# Fitting a minibinder to an arginine-rich site on a VTC domain

Arginine presents two kinds of chemistry at once: a positively charged tip that is costly to remove from water, and a carbon stem against which other side chains can rest. The target here, a VTC domain-containing protein from Actinomycetes, mixes many arginines with nonpolar side chains and loop backbone, and an 86-residue minibinder has to accommodate them all. The structures are modeled rather than measured, so every effect on binding is a prediction.

Target sequence: MTDLARFSPVTLDDLVAEAALLTRIDRKYVLGRAELDALLDDMDAATRVLEIDGAREFSYESVYFDTPDLLSFHMAAQPRRRRFKLRTRSYLDTGSAFLEIKTRGARGATVKEREAYDPDLTAELTDQARDEIAGVFQTIGVDSERAEELDATLVTRYRRATLLAPDGVGRATVDTDLTWLDTDGEGFSIPDLVIVETKSGSAPSLVDRTLWRHGIRPATVSKYATGLAAMHPELPHNRWARLLRGPFSPDNRIEEASCSAAA

Starting binder sequence: MTLKEAVEEGVELAKEYIEEELEPVEEEGYEVFMQAYLLKNAKGKIVPSLLVDRFSKDKPPEIIQFDVEELSEEEILEKIEEFLKE

Each variant is built from and compared with the parent sequence, meaning the best design so far.

## The binder's sheet and the loop after its first helix

Gln35, on the binder's second strand, only grazes target Ile25, Asp26 and Arg27. What does Q35Y do?

Predicted affinity is about the same, and the parent sequence stays. Tyr35 brushes target Asp26, Arg27 and Pro218, apparently without finding a firm seat. Elsewhere, contacts are both gained and lost: binder Glu19 pairs with target Arg24, for example, while binder Glu20 releases target Arg239.

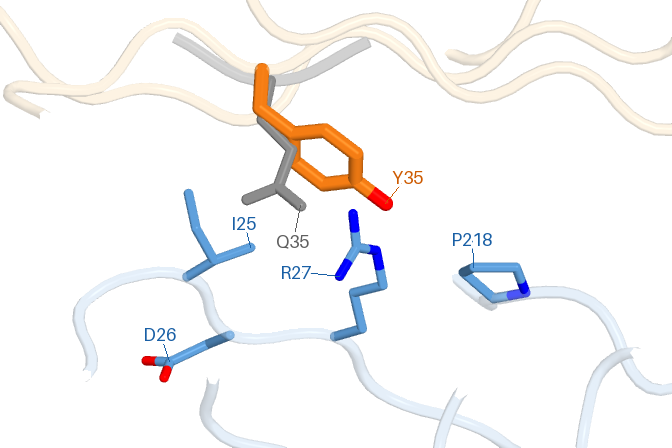
Q35Y near target Ile25, Asp26, Arg27 and Pro218, with the old side chain gray, the new one orange and target residues blue. In every panel, a dashed line is a polar contact in that particular model; the description keeps to bonds found in a majority of the models.

Binder Glu9, in the first helix, forms a salt bridge with target Arg81, and binder Phe33, on the second strand, rests against target Arg217 and Pro218. How does E9W/F33L fare?

It underperforms in silico and is dropped. Its placement on the target is too uncertain to assign contacts. The lost charge, the added bulk or the missing phenyl ring could each contribute.

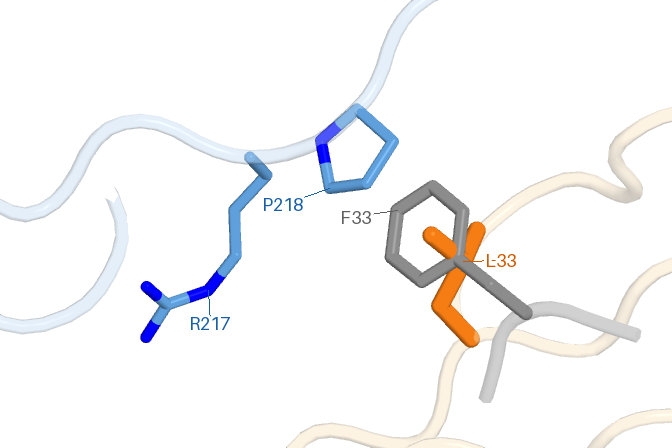
F33L beside target Arg217 and Pro218.

Binder Glu19, in the loop after the helix, makes a backbone hydrogen bond to target Arg104. Does shortening its side chain through E19D matter?

The calculation shows no clear preference, so glutamate stays. Asp19 keeps that bond and adds one to target Thr110. With charge and backbone contact preserved, the two acids seem interchangeable.

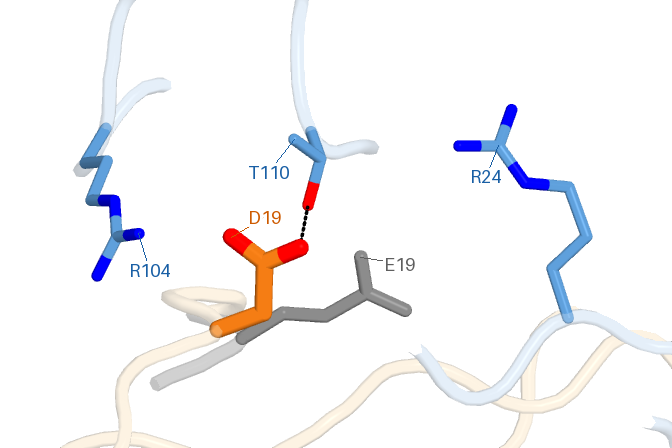
E19D with target Arg24, Arg104 and Thr110.

Phe55, on the binder's third strand, lies against target Trp212, Arg217 and Pro218. What follows from F55I?

Predicted affinity decreases, and phenylalanine is kept. No reliable binding arrangement emerges. Isoleucine is also hydrophobic, but its short, branched shape probably covers this patch less well than a flat ring.

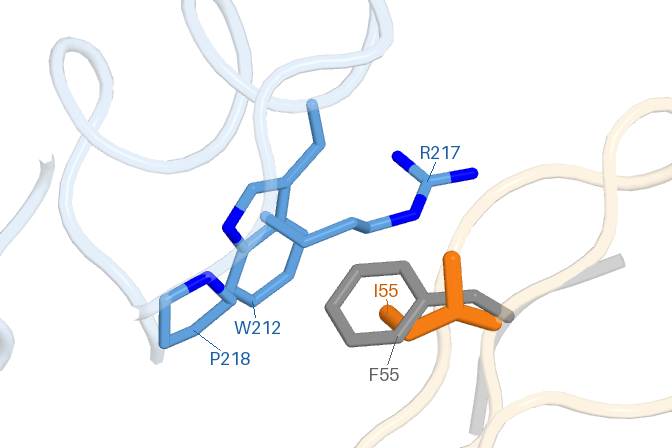
F55I laid onto the earlier design's pose, with target Trp212, Arg217 and Pro218.

What if binder Glu19, with its backbone bond to target Arg104, becomes a large aromatic residue through E19W?

This variant is disfavored by the calculation and set aside. Its position on the target is unresolved. Since aspartate is tolerated, the likely trouble is tryptophan's bulk or the loss of negative charge near the target's arginines.

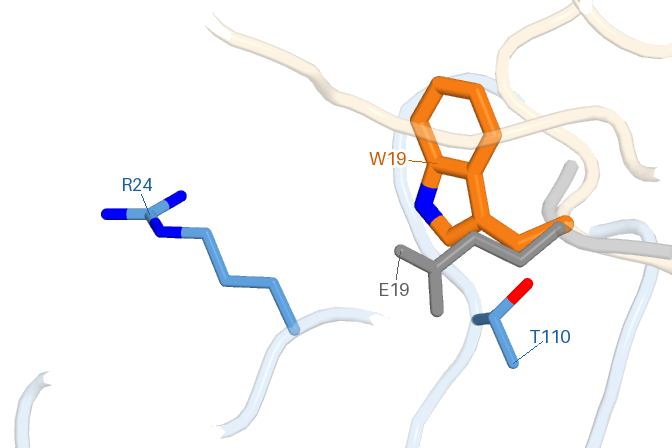
E19W near target Arg24 and Thr110.

## Around target Arg81 and Gly108

Glu16, in the binder's first helix, forms a salt bridge with target Arg81. What happens when E16Q removes its charge?

Predicted affinity hardly moves, and the parent sequence stands. Gln16 hydrogen-bonds to the same arginine and leans against it, which may compensate for the ion pair. Elsewhere, binder Glu31 loses its bridge to target Arg217.

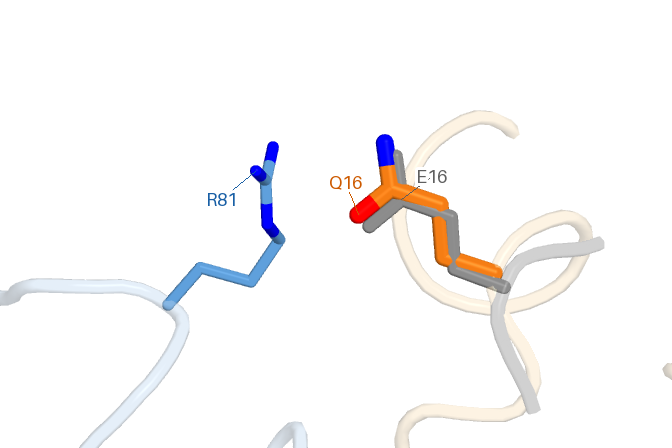
E16Q beside target Arg81.

Binder Glu9 also pairs with target Arg81. How does E9Q compare?

It is computed to be roughly neutral and is not adopted. Gln9 makes no persistent target contact, so this bridge appears dispensable, perhaps because binder Glu12 and Glu16 already engage the same arginine.

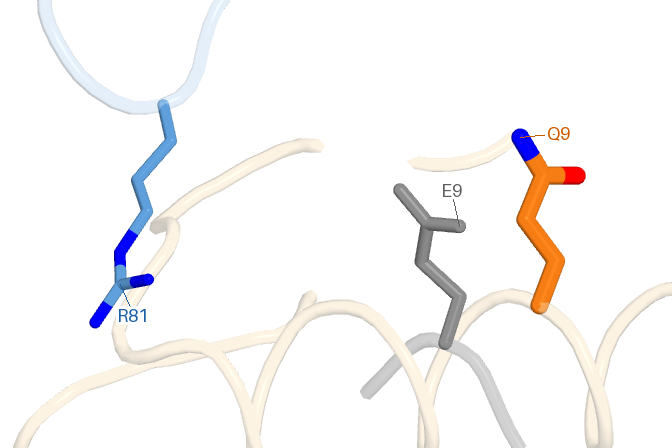
E9Q with target Arg81.

Binder Tyr17, in the loop just past the helix, rests on target Gly108. What is the effect of removing its side chain with Y17G?

The variant outperforms the parent sequence in silico and takes its place. Gly17 only skims target Gly108 and Ala109, so the contacts do not explain the gain. Glycine permits unusual backbone angles, which may let the loop settle more comfortably.

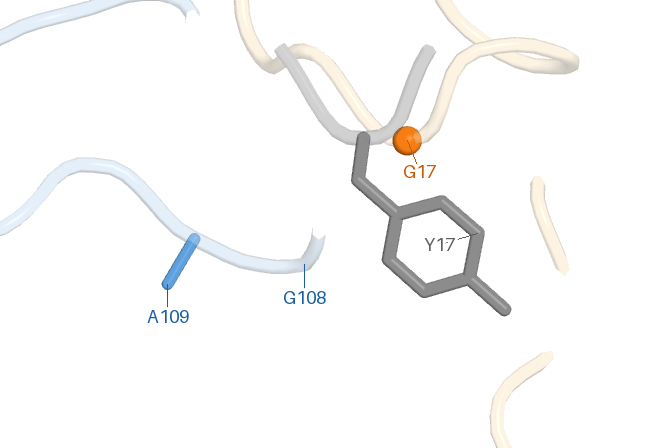
Y17G near target Gly108 and Ala109.

## The strands facing target Ile25 and Trp212

With Gly17 in the binder, its Phe55 still contacts target Trp212, Arg217 and Pro218. How does F55I behave in this background?

Predicted affinity is far lower, and the replacement is discarded. Again the model cannot place the binder with confidence. The altered loop evidently does not make up for the missing ring.

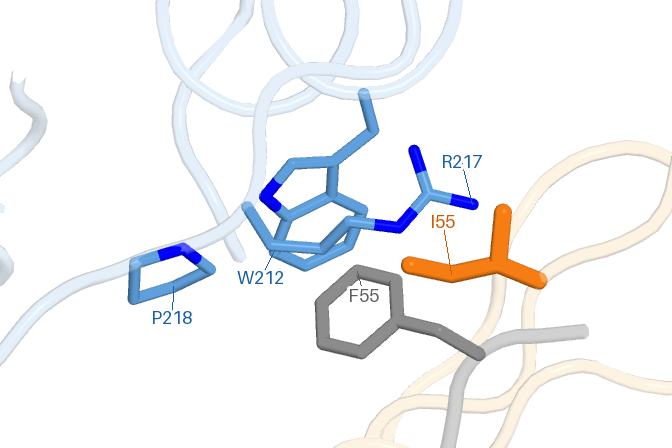
F55I with target Trp212, Arg217 and Pro218.

On the binder's second strand, Gln35 now hydrogen-bonds to the backbone of target Asp26, while Tyr37 leans on target Ile25. What does Q35Y/Y37N produce?

Predicted affinity increases greatly, and both replacements join the parent sequence. Tyr35 settles against target Ile25, while Asn37 hydrogen-bonds to the backbone of target Arg24 and touches both Arg24 and Ile25. Farther away, binder Glu23 and Glu26 gain salt bridges to target Arg239 and Arg242, respectively, and binder Phe33 loses contact with target Arg217.

Moving the ring along the strand may preserve nonpolar contact while letting a small amide reach the target backbone. Q35Y alone is neutral in the starting design and Y37N is never tested alone, so neither can take sole credit.

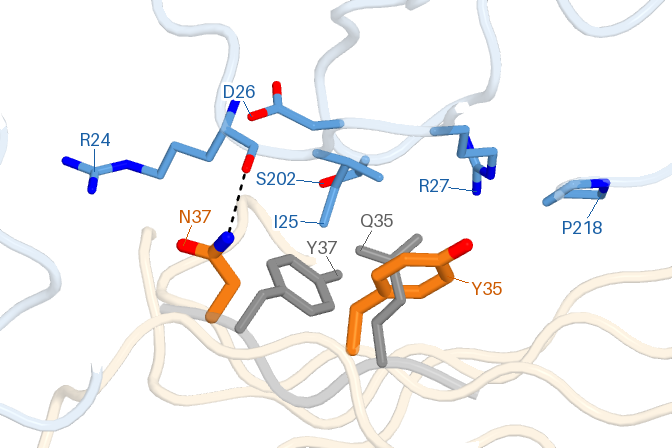
Q35Y/Y37N among target Arg24, Ile25, Asp26, Arg27, Ser202 and Pro218.

Lys57, in a binder loop, makes only glancing contact with target Arg217. What comes of reversing its charge with K57E?

The replacement is favored by the calculation and carried forward. Glu57 also just grazes that arginine, so no new direct contact accounts for the result. Longer-range electrostatics is a plausible cause, since a negative charge replaces a positive one beside an arginine-rich surface.

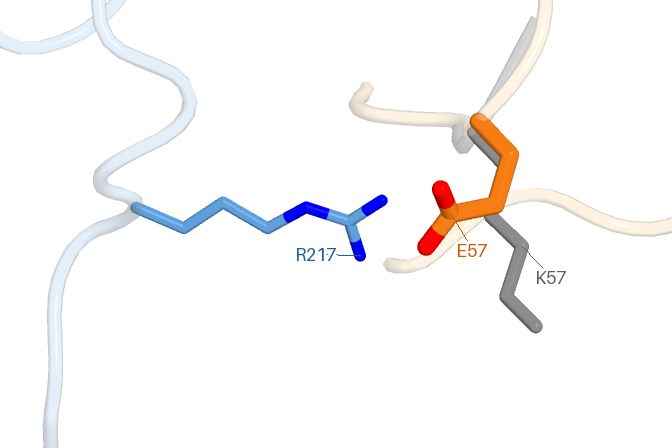
K57E near target Arg217.

The parent sequence now carries Y17G/Q35Y/Y37N/K57E, with its Phe55 still against target Trp212, Arg217 and Pro218. What does F55I do here?

It underperforms by a wide margin in silico and is rejected. Ile55 reaches target Arg217 and Pro218 but no longer Trp212, suggesting that the aromatic contact matters. Binder Glu20 also trades its salt bridge with target Arg83 for a hydrogen bond to the backbone of target Gly105.

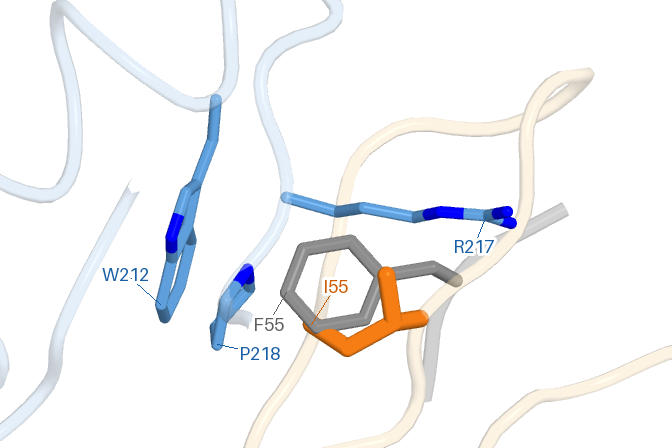
F55I alongside target Trp212, Arg217 and Pro218.

Binder Phe55 meets that same patch with a single ring. How does the double ring of F55W compare?

It is computed to be strongly unfavorable, so Phe55 remains. Trp55 retains the target partners Trp212, Arg217 and Pro218 and adds Ile216, but binder Ser56 loses its backbone hydrogen bond to target Arg217. The larger ring may displace the neighboring backbone, so touching more surface need not mean fitting better.

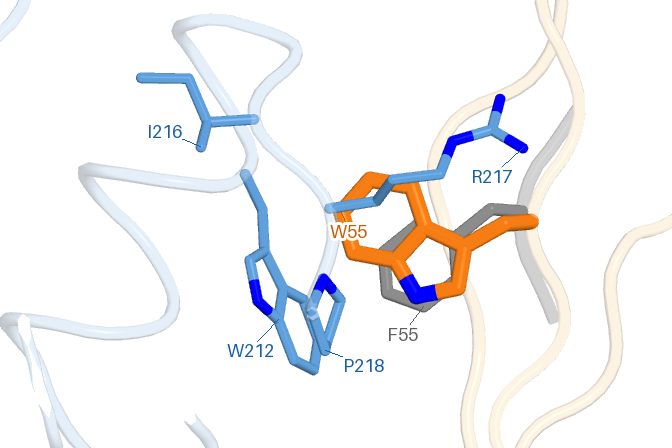
F55W with target Trp212, Ile216, Arg217 and Pro218.

## Near target Ser202, Arg27 and Pro218

Gln65, on the binder's fourth strand, hydrogen-bonds to target Ser202. What results from the nonpolar replacement Q65I?

Predicted affinity is essentially unchanged, and glutamine stays. Ile65 sits against the same serine, so close contact apparently serves about as well as the hydrogen bond.

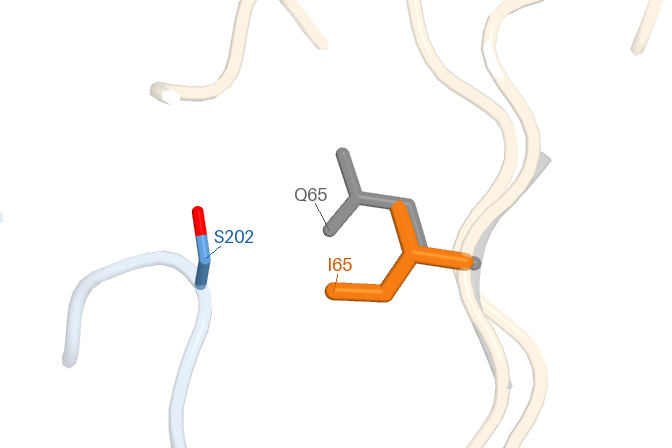
Q65I beside target Ser202.

Binder Tyr35 lies against target Ile25. What happens with Y35W?

Predicted affinity is lower, and tyrosine is retained. Trp35 touches target Arg27 as well as Ile25, so the contacts offer no clear explanation. The broader indole may fit awkwardly in a space that accepts glutamine or tyrosine.

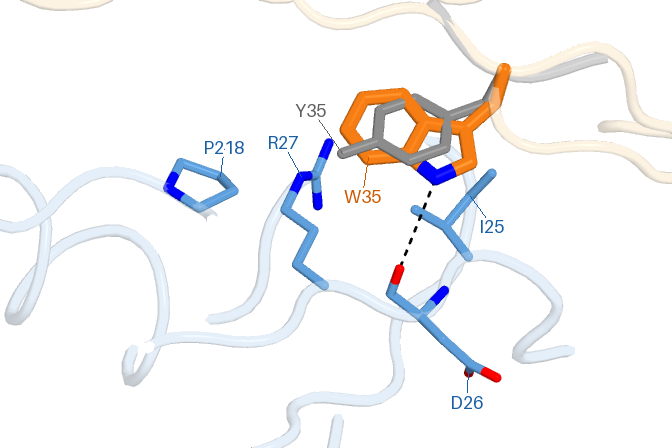
Y35W near target Ile25, Asp26, Arg27 and Pro218.

How does a small polar side chain, introduced by F55N, fare where binder Phe55 meets target Trp212, Arg217 and Pro218?

It is heavily disfavored by the calculation and is not kept. Asn55 holds on to only Arg217 of that patch, and binder Glu20 and Glu31 lose their bridges to target Arg83 and Arg217, respectively. Taken with isoleucine and tryptophan, this suggests that the position needs both nonpolar surface and a particular size and shape.

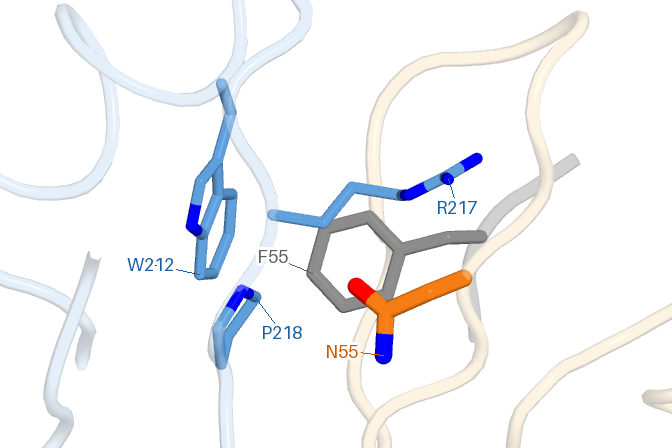
F55N with target Trp212, Arg217 and Pro218.

Binder Phe33 rests on target Pro218. What is the consequence of F33Q?

Predicted affinity decreases, leaving the parent sequence in place. Gln33 hydrogen-bonds to the proline's backbone, and binder Ile18 loses contact with target Gly105. A hydrogen bond that competes with water probably does not repay the loss of ring-against-ring packing.

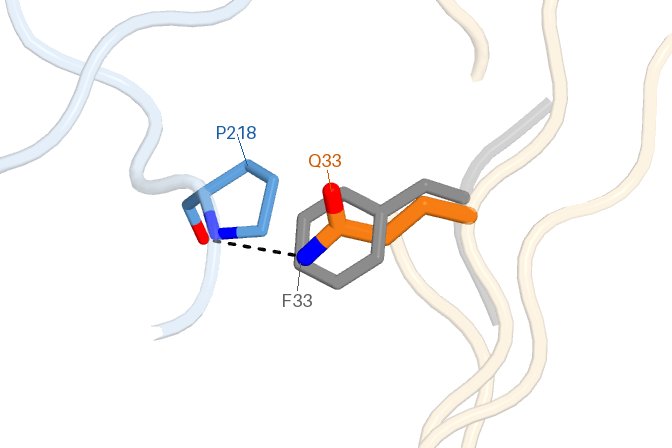
F33Q beside target Pro218.

## The interface as a whole

The best design carries Y17G/Q35Y/Y37N/K57E. Its predicted affinity is far higher than that of the starting binder, and its interface is modeled with confidence.

Final binder sequence: MTLKEAVEEGVELAKEGIEEELEPVEEEGYEVFMYANLLKNAKGKIVPSLLVDRFSEDKPPEIIQFDVEELSEEEILEKIEEFLKE

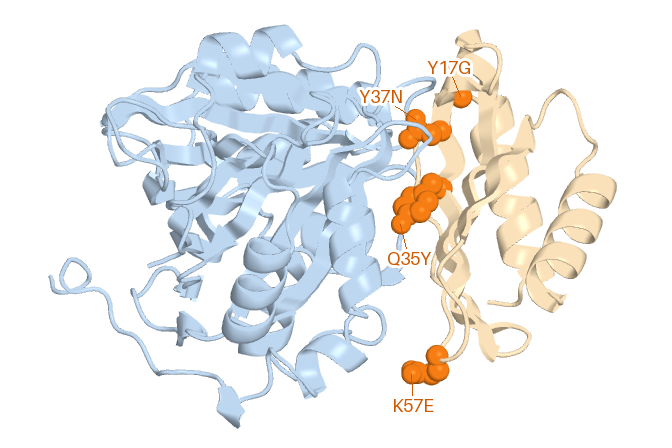
The whole final complex, with the target pale blue, the binder pale orange and side chains that differ from the start as orange spheres.

The predictions favor phenylalanine at binder position 55, spanning target Trp212, Arg217 and Pro218, and another at position 33 against Pro218. Around target Arg24 and Ile25, they favor binder Tyr35 and Asn37 together, a ring for packing beside a small amide that bonds to backbone. Glycine is preferred over tyrosine at binder position 17, whose backbone hydrogen-bonds to that of target Gly108 in the final model.

Acidic side chains suit the surrounding arginines, and glutamate is favored over lysine at binder position 57, although the charge at either position 9 or 16 can be spared. The models argue against isoleucine, asparagine or tryptophan at binder position 55, glutamine at 33, and tryptophan at 19 or 35. Overall, they favor closely fitted rings and backbone hydrogen bonds within a negatively charged surface.